A tryptophan on one helix of the target, a RelE family toxin from a type II toxin-antitoxin system of Desulfonatronovibrionaceae, marked the binding site. Nonpolar side chains lay around it, bordered by lysines and arginines, and a two-helix minibinder of 65 residues was modelled against this surface. Nothing was measured in a lab: the structures and the effect of every mutation came from a prediction model.

Target sequence: MSLASWKIRFDRHAKKELLSLDRQGQADIWSYLLNRIAPAEDPRIYGDPLRKDLAGFWKYRVGSYRIIVEIRDQELVVLVVRVGNRKNVYGGH

Starting binder sequence: MREELDDEERALFIELVKSMFAYMVKQHREYSKKNGLSAPEQKRYERWLQRQMDEALEELQEEEQ

The two are predicted to dock like this:
């Protein structure tokens, strides 16, 4: 039984990005966040830190999808700020 | 700065969260059957999952006030 301690929230931009994905992508992302990240003692262990303009943010890989989060320790929140296919998370140009 | 979804986007996100809850409950029930988890174990997962989904909608519920 997982001891879920982290709350998963999406900012407005990430909510719109999530709505734009196909159903399978939505399901894969939600399952990853709730079954792997939310119950983690430290959600950072599954991700990679970002650099430069996104220093302080973390990236997860879920198949062809990428999830960018801010981890807020004091609130026990993982705030999703970007989701999308790896081509789109590059910024899409 | 906190930004709002418009009414249509809010409704779509709420429906998305509800559909993901149903999907993940179904998936975990299949896992429980395959792996022989007890009914209390499955019920604990479903309650935990409901709490997580409620947290994901918390800010939208605040907008309705």

Each step mutated the running best, initially the starting binder, and was judged against it. Mutations were carried forward only where stated.

## Step 1: M24L

M24L was predicted to bind worse. The methionine had touched target W30, S31 and L34, whereas the shorter, branched leucine reached only S31. The binder's second helix also lost polar links to target W6 and R9, which may have contributed.

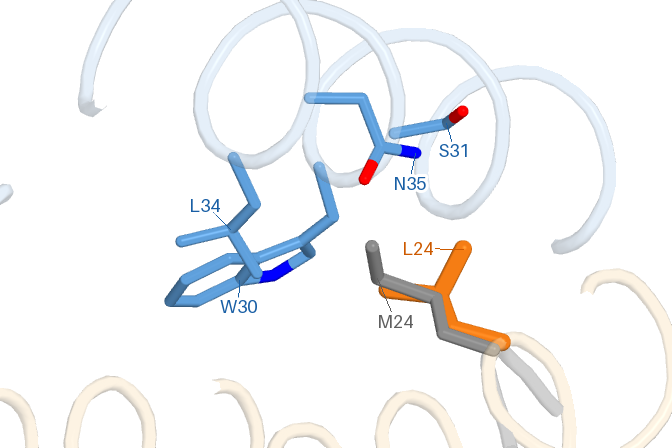
M24L beside target W30, S31 and L34, with the old side chain gray, the new one orange and target residues blue. The close-ups each come from a single predicted structure, whose polar contacts are dashed; the text follows the consensus of the predictions, so the two can differ.

## Step 2: L16I+Y23I+M24Y+E58Y

With L16I+Y23I+M24Y+E58Y, the design was less likely to bind, by the model. Binder I16 lost target L18 and L19, I23 left target A27, and Y24 gained a hydrogen bond to the target's S31 backbone but lost W30. Binder Y58 lay against target R9 without the former salt bridge. No single loss could be blamed.

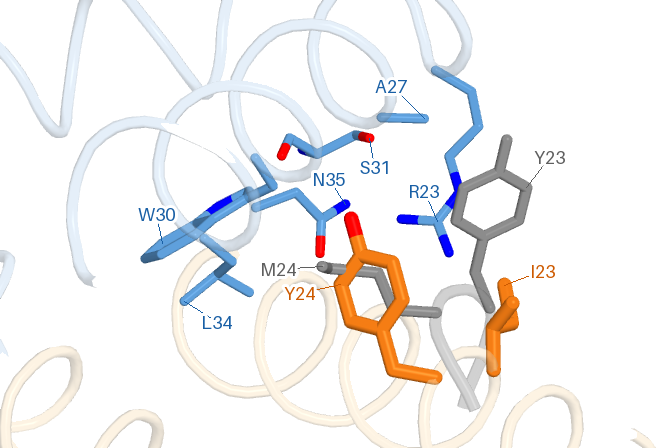
M24Y and Y23I near target A27, W30, S31 and L34.

## Step 3: E59D

E59D was predicted to bind better and joined the running best. Aspartate, one carbon shorter, kept the salt bridge from the binder's second helix to target K15. That unchanged contact did not explain the gain.

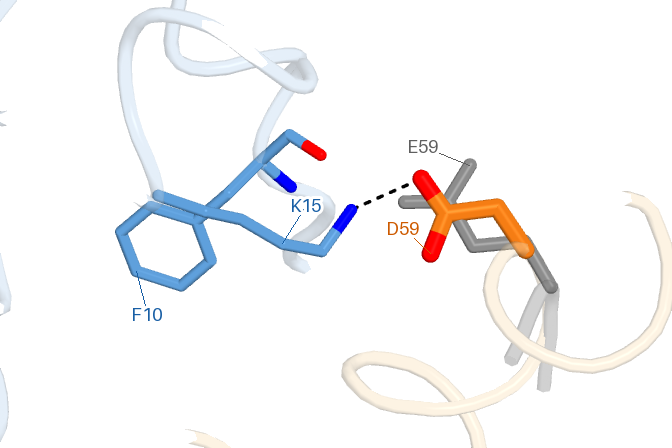
E59D with target F10 and K15.

## Step 4: W48H

W48H made binding far less likely, by the model. The second-helix tryptophan had covered target L34 and A38 and hydrogen-bonded to S5, while histidine made just a hydrogen bond to the L34 backbone. The smaller, more polar ring probably could not replace that broad nonpolar surface.

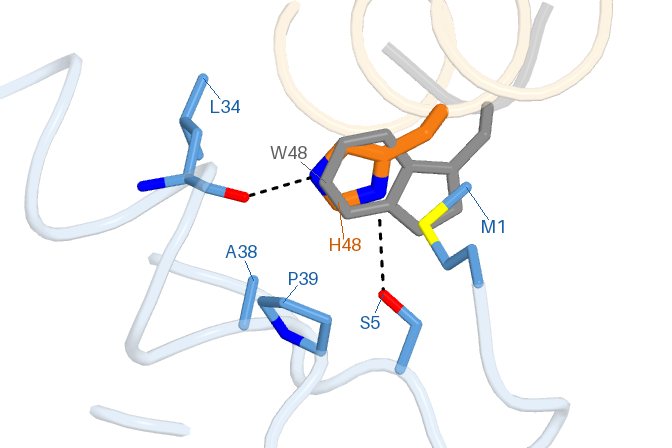
W48H beside target S5, L34, A38 and P39.

## Step 5: E3K+F13H+L49Q

The E3K+F13H+L49Q variant was predicted to bind far worse. The model could not place it reliably, so its contacts were unknown. Binder E3 and L49 had only grazed the target, while F13 had nestled against target F10, K15 and L19, making F13H a plausible but unproven cause.

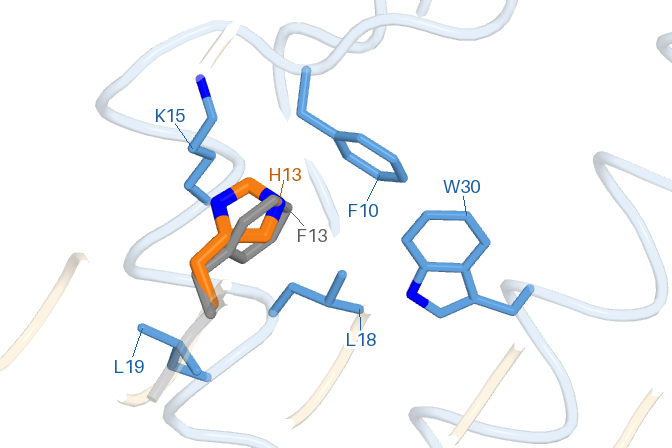
F13H near target F10, K15 and L19, with the variant laid onto the earlier design's pose.

## Step 6: E3D+M20F+D59G+E63Y

For E3D+M20F+D59G+E63Y, the prediction was worse binding. Binder F20 reached target S31 and L34 but left R23, and D3 stayed peripheral. D59G and E63Y removed salt bridges to target K15 and R12, respectively. Those losses, along with glycine's tendency to loosen helices, may have outweighed the new packing.

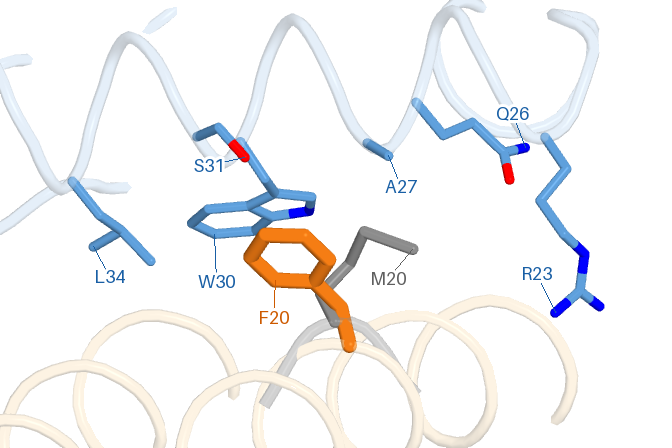
M20F among target R23, A27, W30, S31 and L34.

## Step 7: M53K

M53K left the design far less likely to bind, by the model. Methionine had rested on target W30 and L34, but lysine found no lasting partner, and binder V17 and A56 also lost W30. A charge was probably unwelcome beside this nonpolar patch.

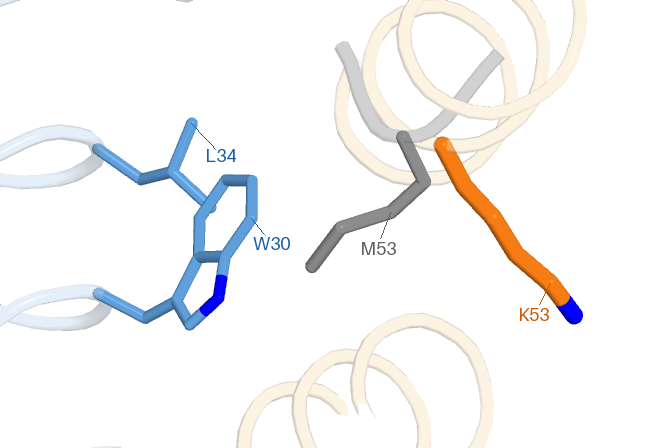
M53K with target W30 and L34.

## Step 8: E4R+L16F+Y23W+E55L

E4R+L16F+Y23W+E55L was predicted to bind far worse. No dependable arrangement of the complex emerged. The mutations removed the acid paired with target R9, put a positive charge near target R12 and K16, and enlarged the side chains that had faced target L19 and A27. Any of these could have mattered.

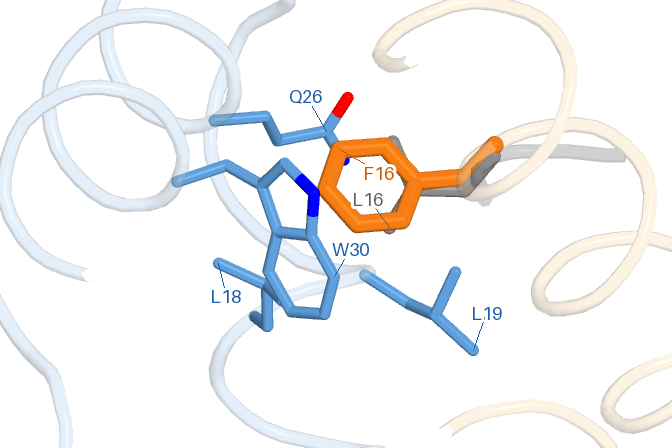
L16F near target L18, L19, Q26 and W30.

## Step 9: E3D+L16H+Q52T

By the model, E3D+L16H+Q52T was less likely to bind. Binder H16 gained a hydrogen bond to target W30 but lost L18, and binder D3 made no lasting contact. Binder T52 still touched target L34, but seemed too short for glutamine's hydrogen bonds to the backbone of target W6 and I8.

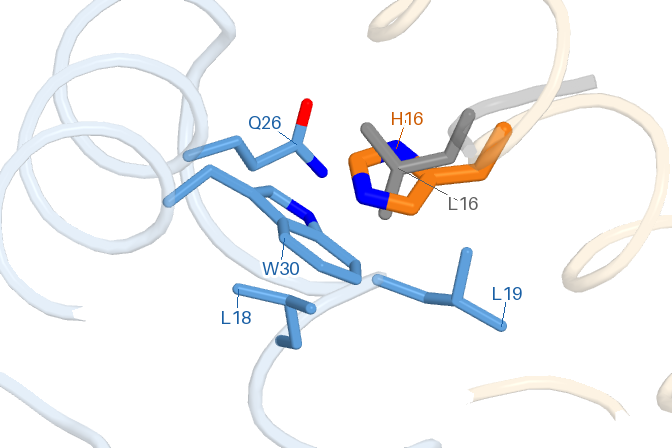
L16H beside target L18, L19, Q26 and W30.

## Step 10: E55D+A56W+E63W

After E55D+A56W+E63W, predicted binding was far worse. Binder W56 spread over target I8, R9, F10 and W30, yet the salt bridges from positions 55 and 63 vanished, and binder Q52 lost target W6 and L34. The bulky tryptophan may have displaced its neighbors, so extra contact at one position was no guarantee of a better interface.

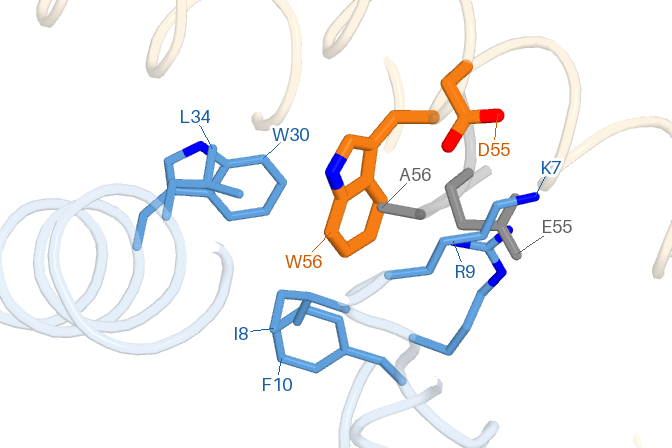
A56W and E55D near target K7, I8, R9, F10 and W30.

## Step 11: L5Y

L5Y was predicted to bind far worse. In the binder's opening loop, leucine had lain along target K15 and K16, whose long carbon stems offer nonpolar surface despite their charged tips. Tyrosine met target R12 instead, suggesting that its ring fitted leucine's place poorly.

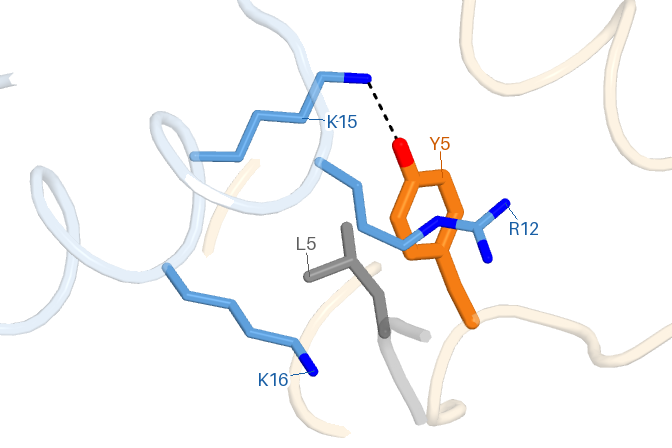
L5Y with target R12, K15 and K16.

## Step 12: F13E

The F13E variant was far less likely to bind, by the model. Packing against target F10, K15 and L19 gave way to a salt bridge with K15, and the binder sat differently on the target. A charge pair apparently could not substitute for a large nonpolar ring here.

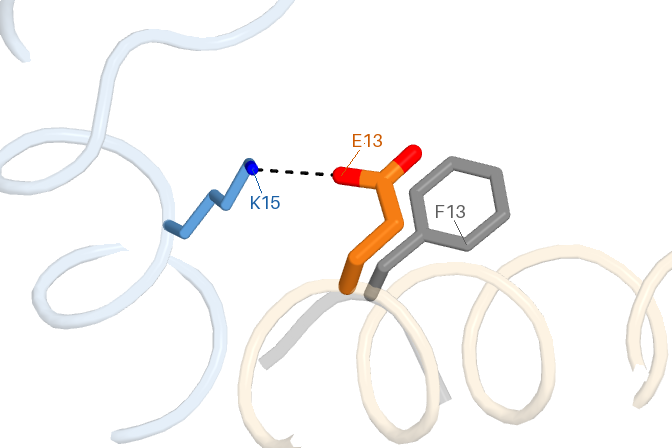
F13E and target K15, with the old binder laid onto the new pose.

## Step 13: L5Y+L16I+Y23Q+E58L

Far worse binding was predicted for L5Y+L16I+Y23Q+E58L. The model found no convincing placement, so the old contacts, including binder E58's salt bridge to target R9, could not be followed. L5Y had been damaging alone, and the share of the other mutations was unclear.

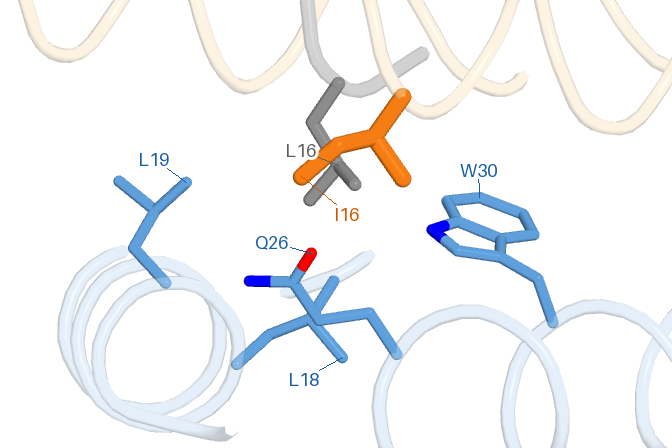
L16I near target L18, L19, Q26 and W30.

## Step 14: F13W+E55S+A56I

F13W+E55S+A56I was predicted to bind better and became the running best. Binder W13 kept target F10 and K15, gave up L19, and reached L18 and W30. Binder I56 added target F10 to alanine's contact with W30, while S55 held target R9 by hydrogen bonding instead of a salt bridge. Fuller packing around the target's aromatic rings was a likely reason, though no mutation was tested alone.

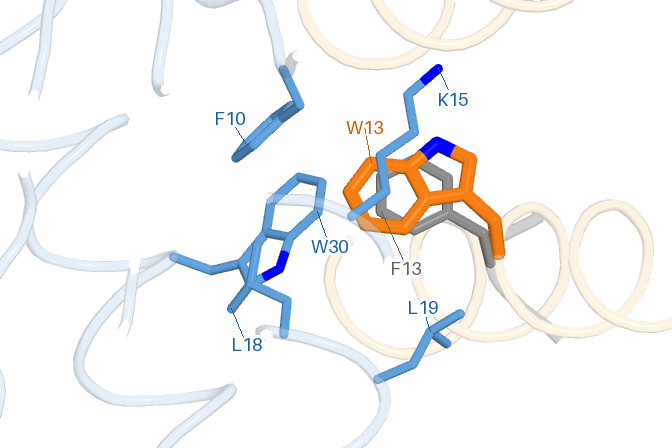
F13W among target F10, K15, L18, L19 and W30.

## Step 15: M24L

Tried on the new running best, M24L was predicted to bind about as well and was not kept. Leucine again lost target W30, but this time held L34 as well as S31. Binder W13 now also covered W30, which may have made the loss easier to absorb than in step 1.

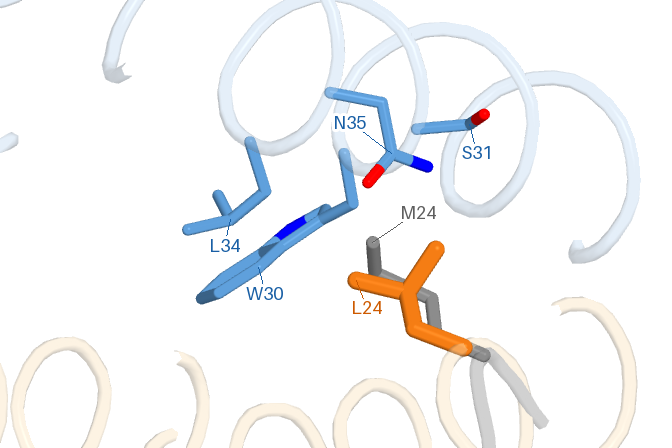
M24L beside target W30, S31, L34 and N35.

## Step 16: E63R

E63R left predicted binding essentially unchanged and was not adopted. Glutamate's salt bridge to target K15 disappeared, and arginine found no stable partner. That charge pair, near the binder's end, apparently contributed little.

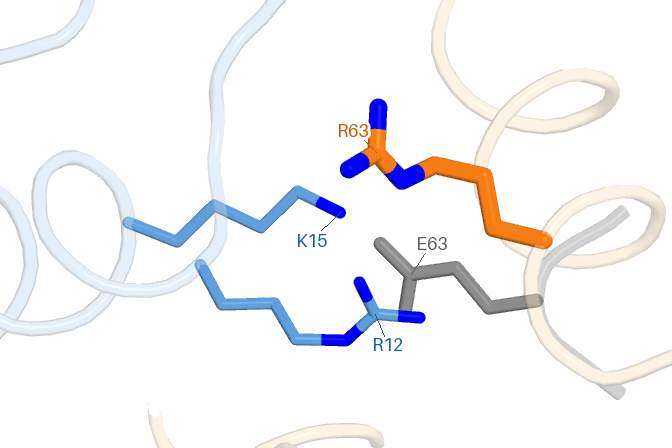
E63R with target R12 and K15.

## Step 17: M24K

With M24K, the design was far less likely to bind, by the model. Lysine abandoned target W30, S31 and L34 and hydrogen-bonded to N35, which lost its bond to binder Y45. As in step 7, this patch seemed to tolerate a charge poorly.

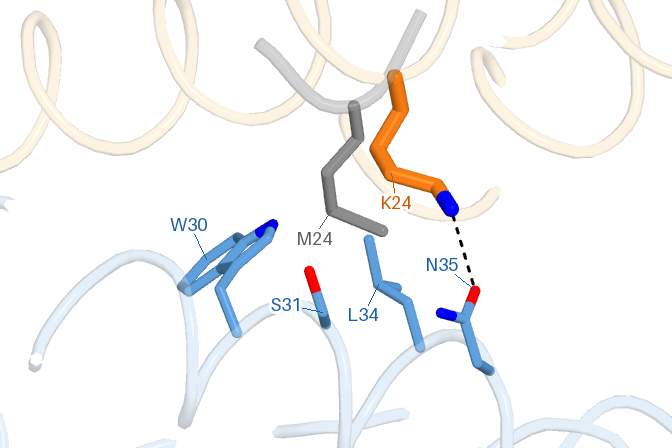
M24K near target W30, S31, L34 and N35.

## Step 18: M1D+E4P+M20L+L60H

The M1D+E4P+M20L+L60H variant was more likely to bind, by the model, and all its mutations were carried forward. Binder D1 gained a backbone hydrogen bond to target H13, and binder E3 gained one to target K16, though P4 lost the one to target R12. Binder L20 kept target R23, A27 and W30 but not Q26, and binder H60 hydrogen-bonded to target K15. The new polar links may have helped, but the credit could not be divided.

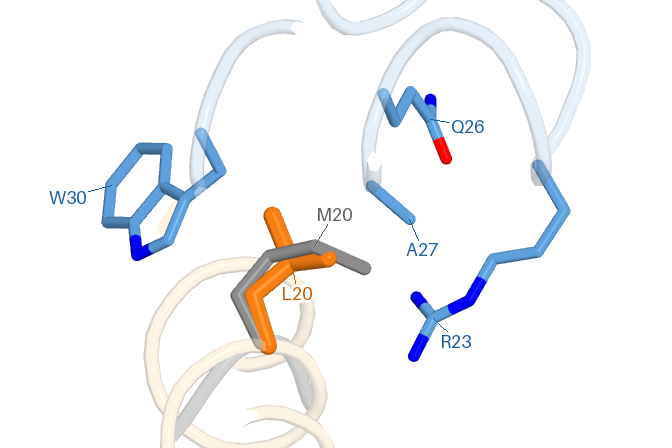
M20L beside target R23, Q26, A27 and W30.

## Step 19: L5M+V17R+Y23F+S55A

L5M+V17R+Y23F+S55A was predicted to bind far worse. Its position on the target was too uncertain to read contacts from. V17R put a charge where valine had touched target W30, and S55A removed a hydroxyl that had bonded to target R9. Both were plausible causes, but neither was isolated.

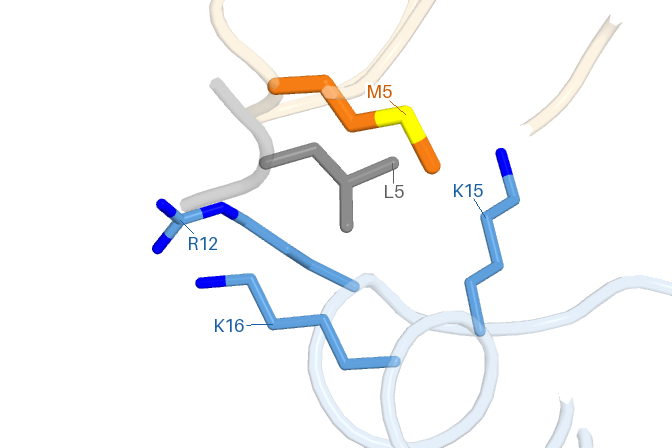
L5M with target R12, K15 and K16.

## The resulting design

The overall best was the design from step 18, predicted to bind far better than the start. It carried M1D+E4P+F13W+M20L+E55S+A56I+E59D+L60H.

Final binder sequence: DREPLDDEERALWIELVKSLFAYMVKQHREYSKKNGLSAPEQKRYERWLQRQMDSILEDHQEEEQ

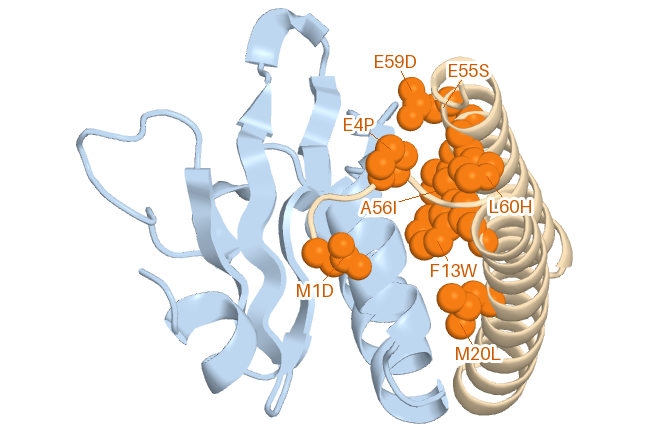
The whole final complex, with the target pale blue, the binder pale orange and side chains that differ from the start as orange spheres.

The predictions favored a binder that covered target W30 and nearby F10, L18 and L34 with nonpolar side chains. In the binder, that meant a large aromatic at 13, leucine at 16, valine at 17, leucine or methionine at 20, methionine at 24 and 53, and isoleucine at 56. Leucine at 24 was tolerated only in the later design. Binder L5 and W48 held the flanks, and a lone mutation at either was costly.

Around that core, the favored designs kept binder Q52 bonded to the target backbone and offered polar or acidic partners to target R9 and K15 from positions 55, 59 and 60, while the acid at 63 appeared dispensable. The preferences at 16, 17, 20, 52, 55, 56 and 60 rested on combined mutations and were less certain. The predictions argued most clearly against tyrosine at binder position 5, histidine at 48, and charged side chains at 13, 24 or 53, even when the replacement offered a new salt bridge or hydrogen bond.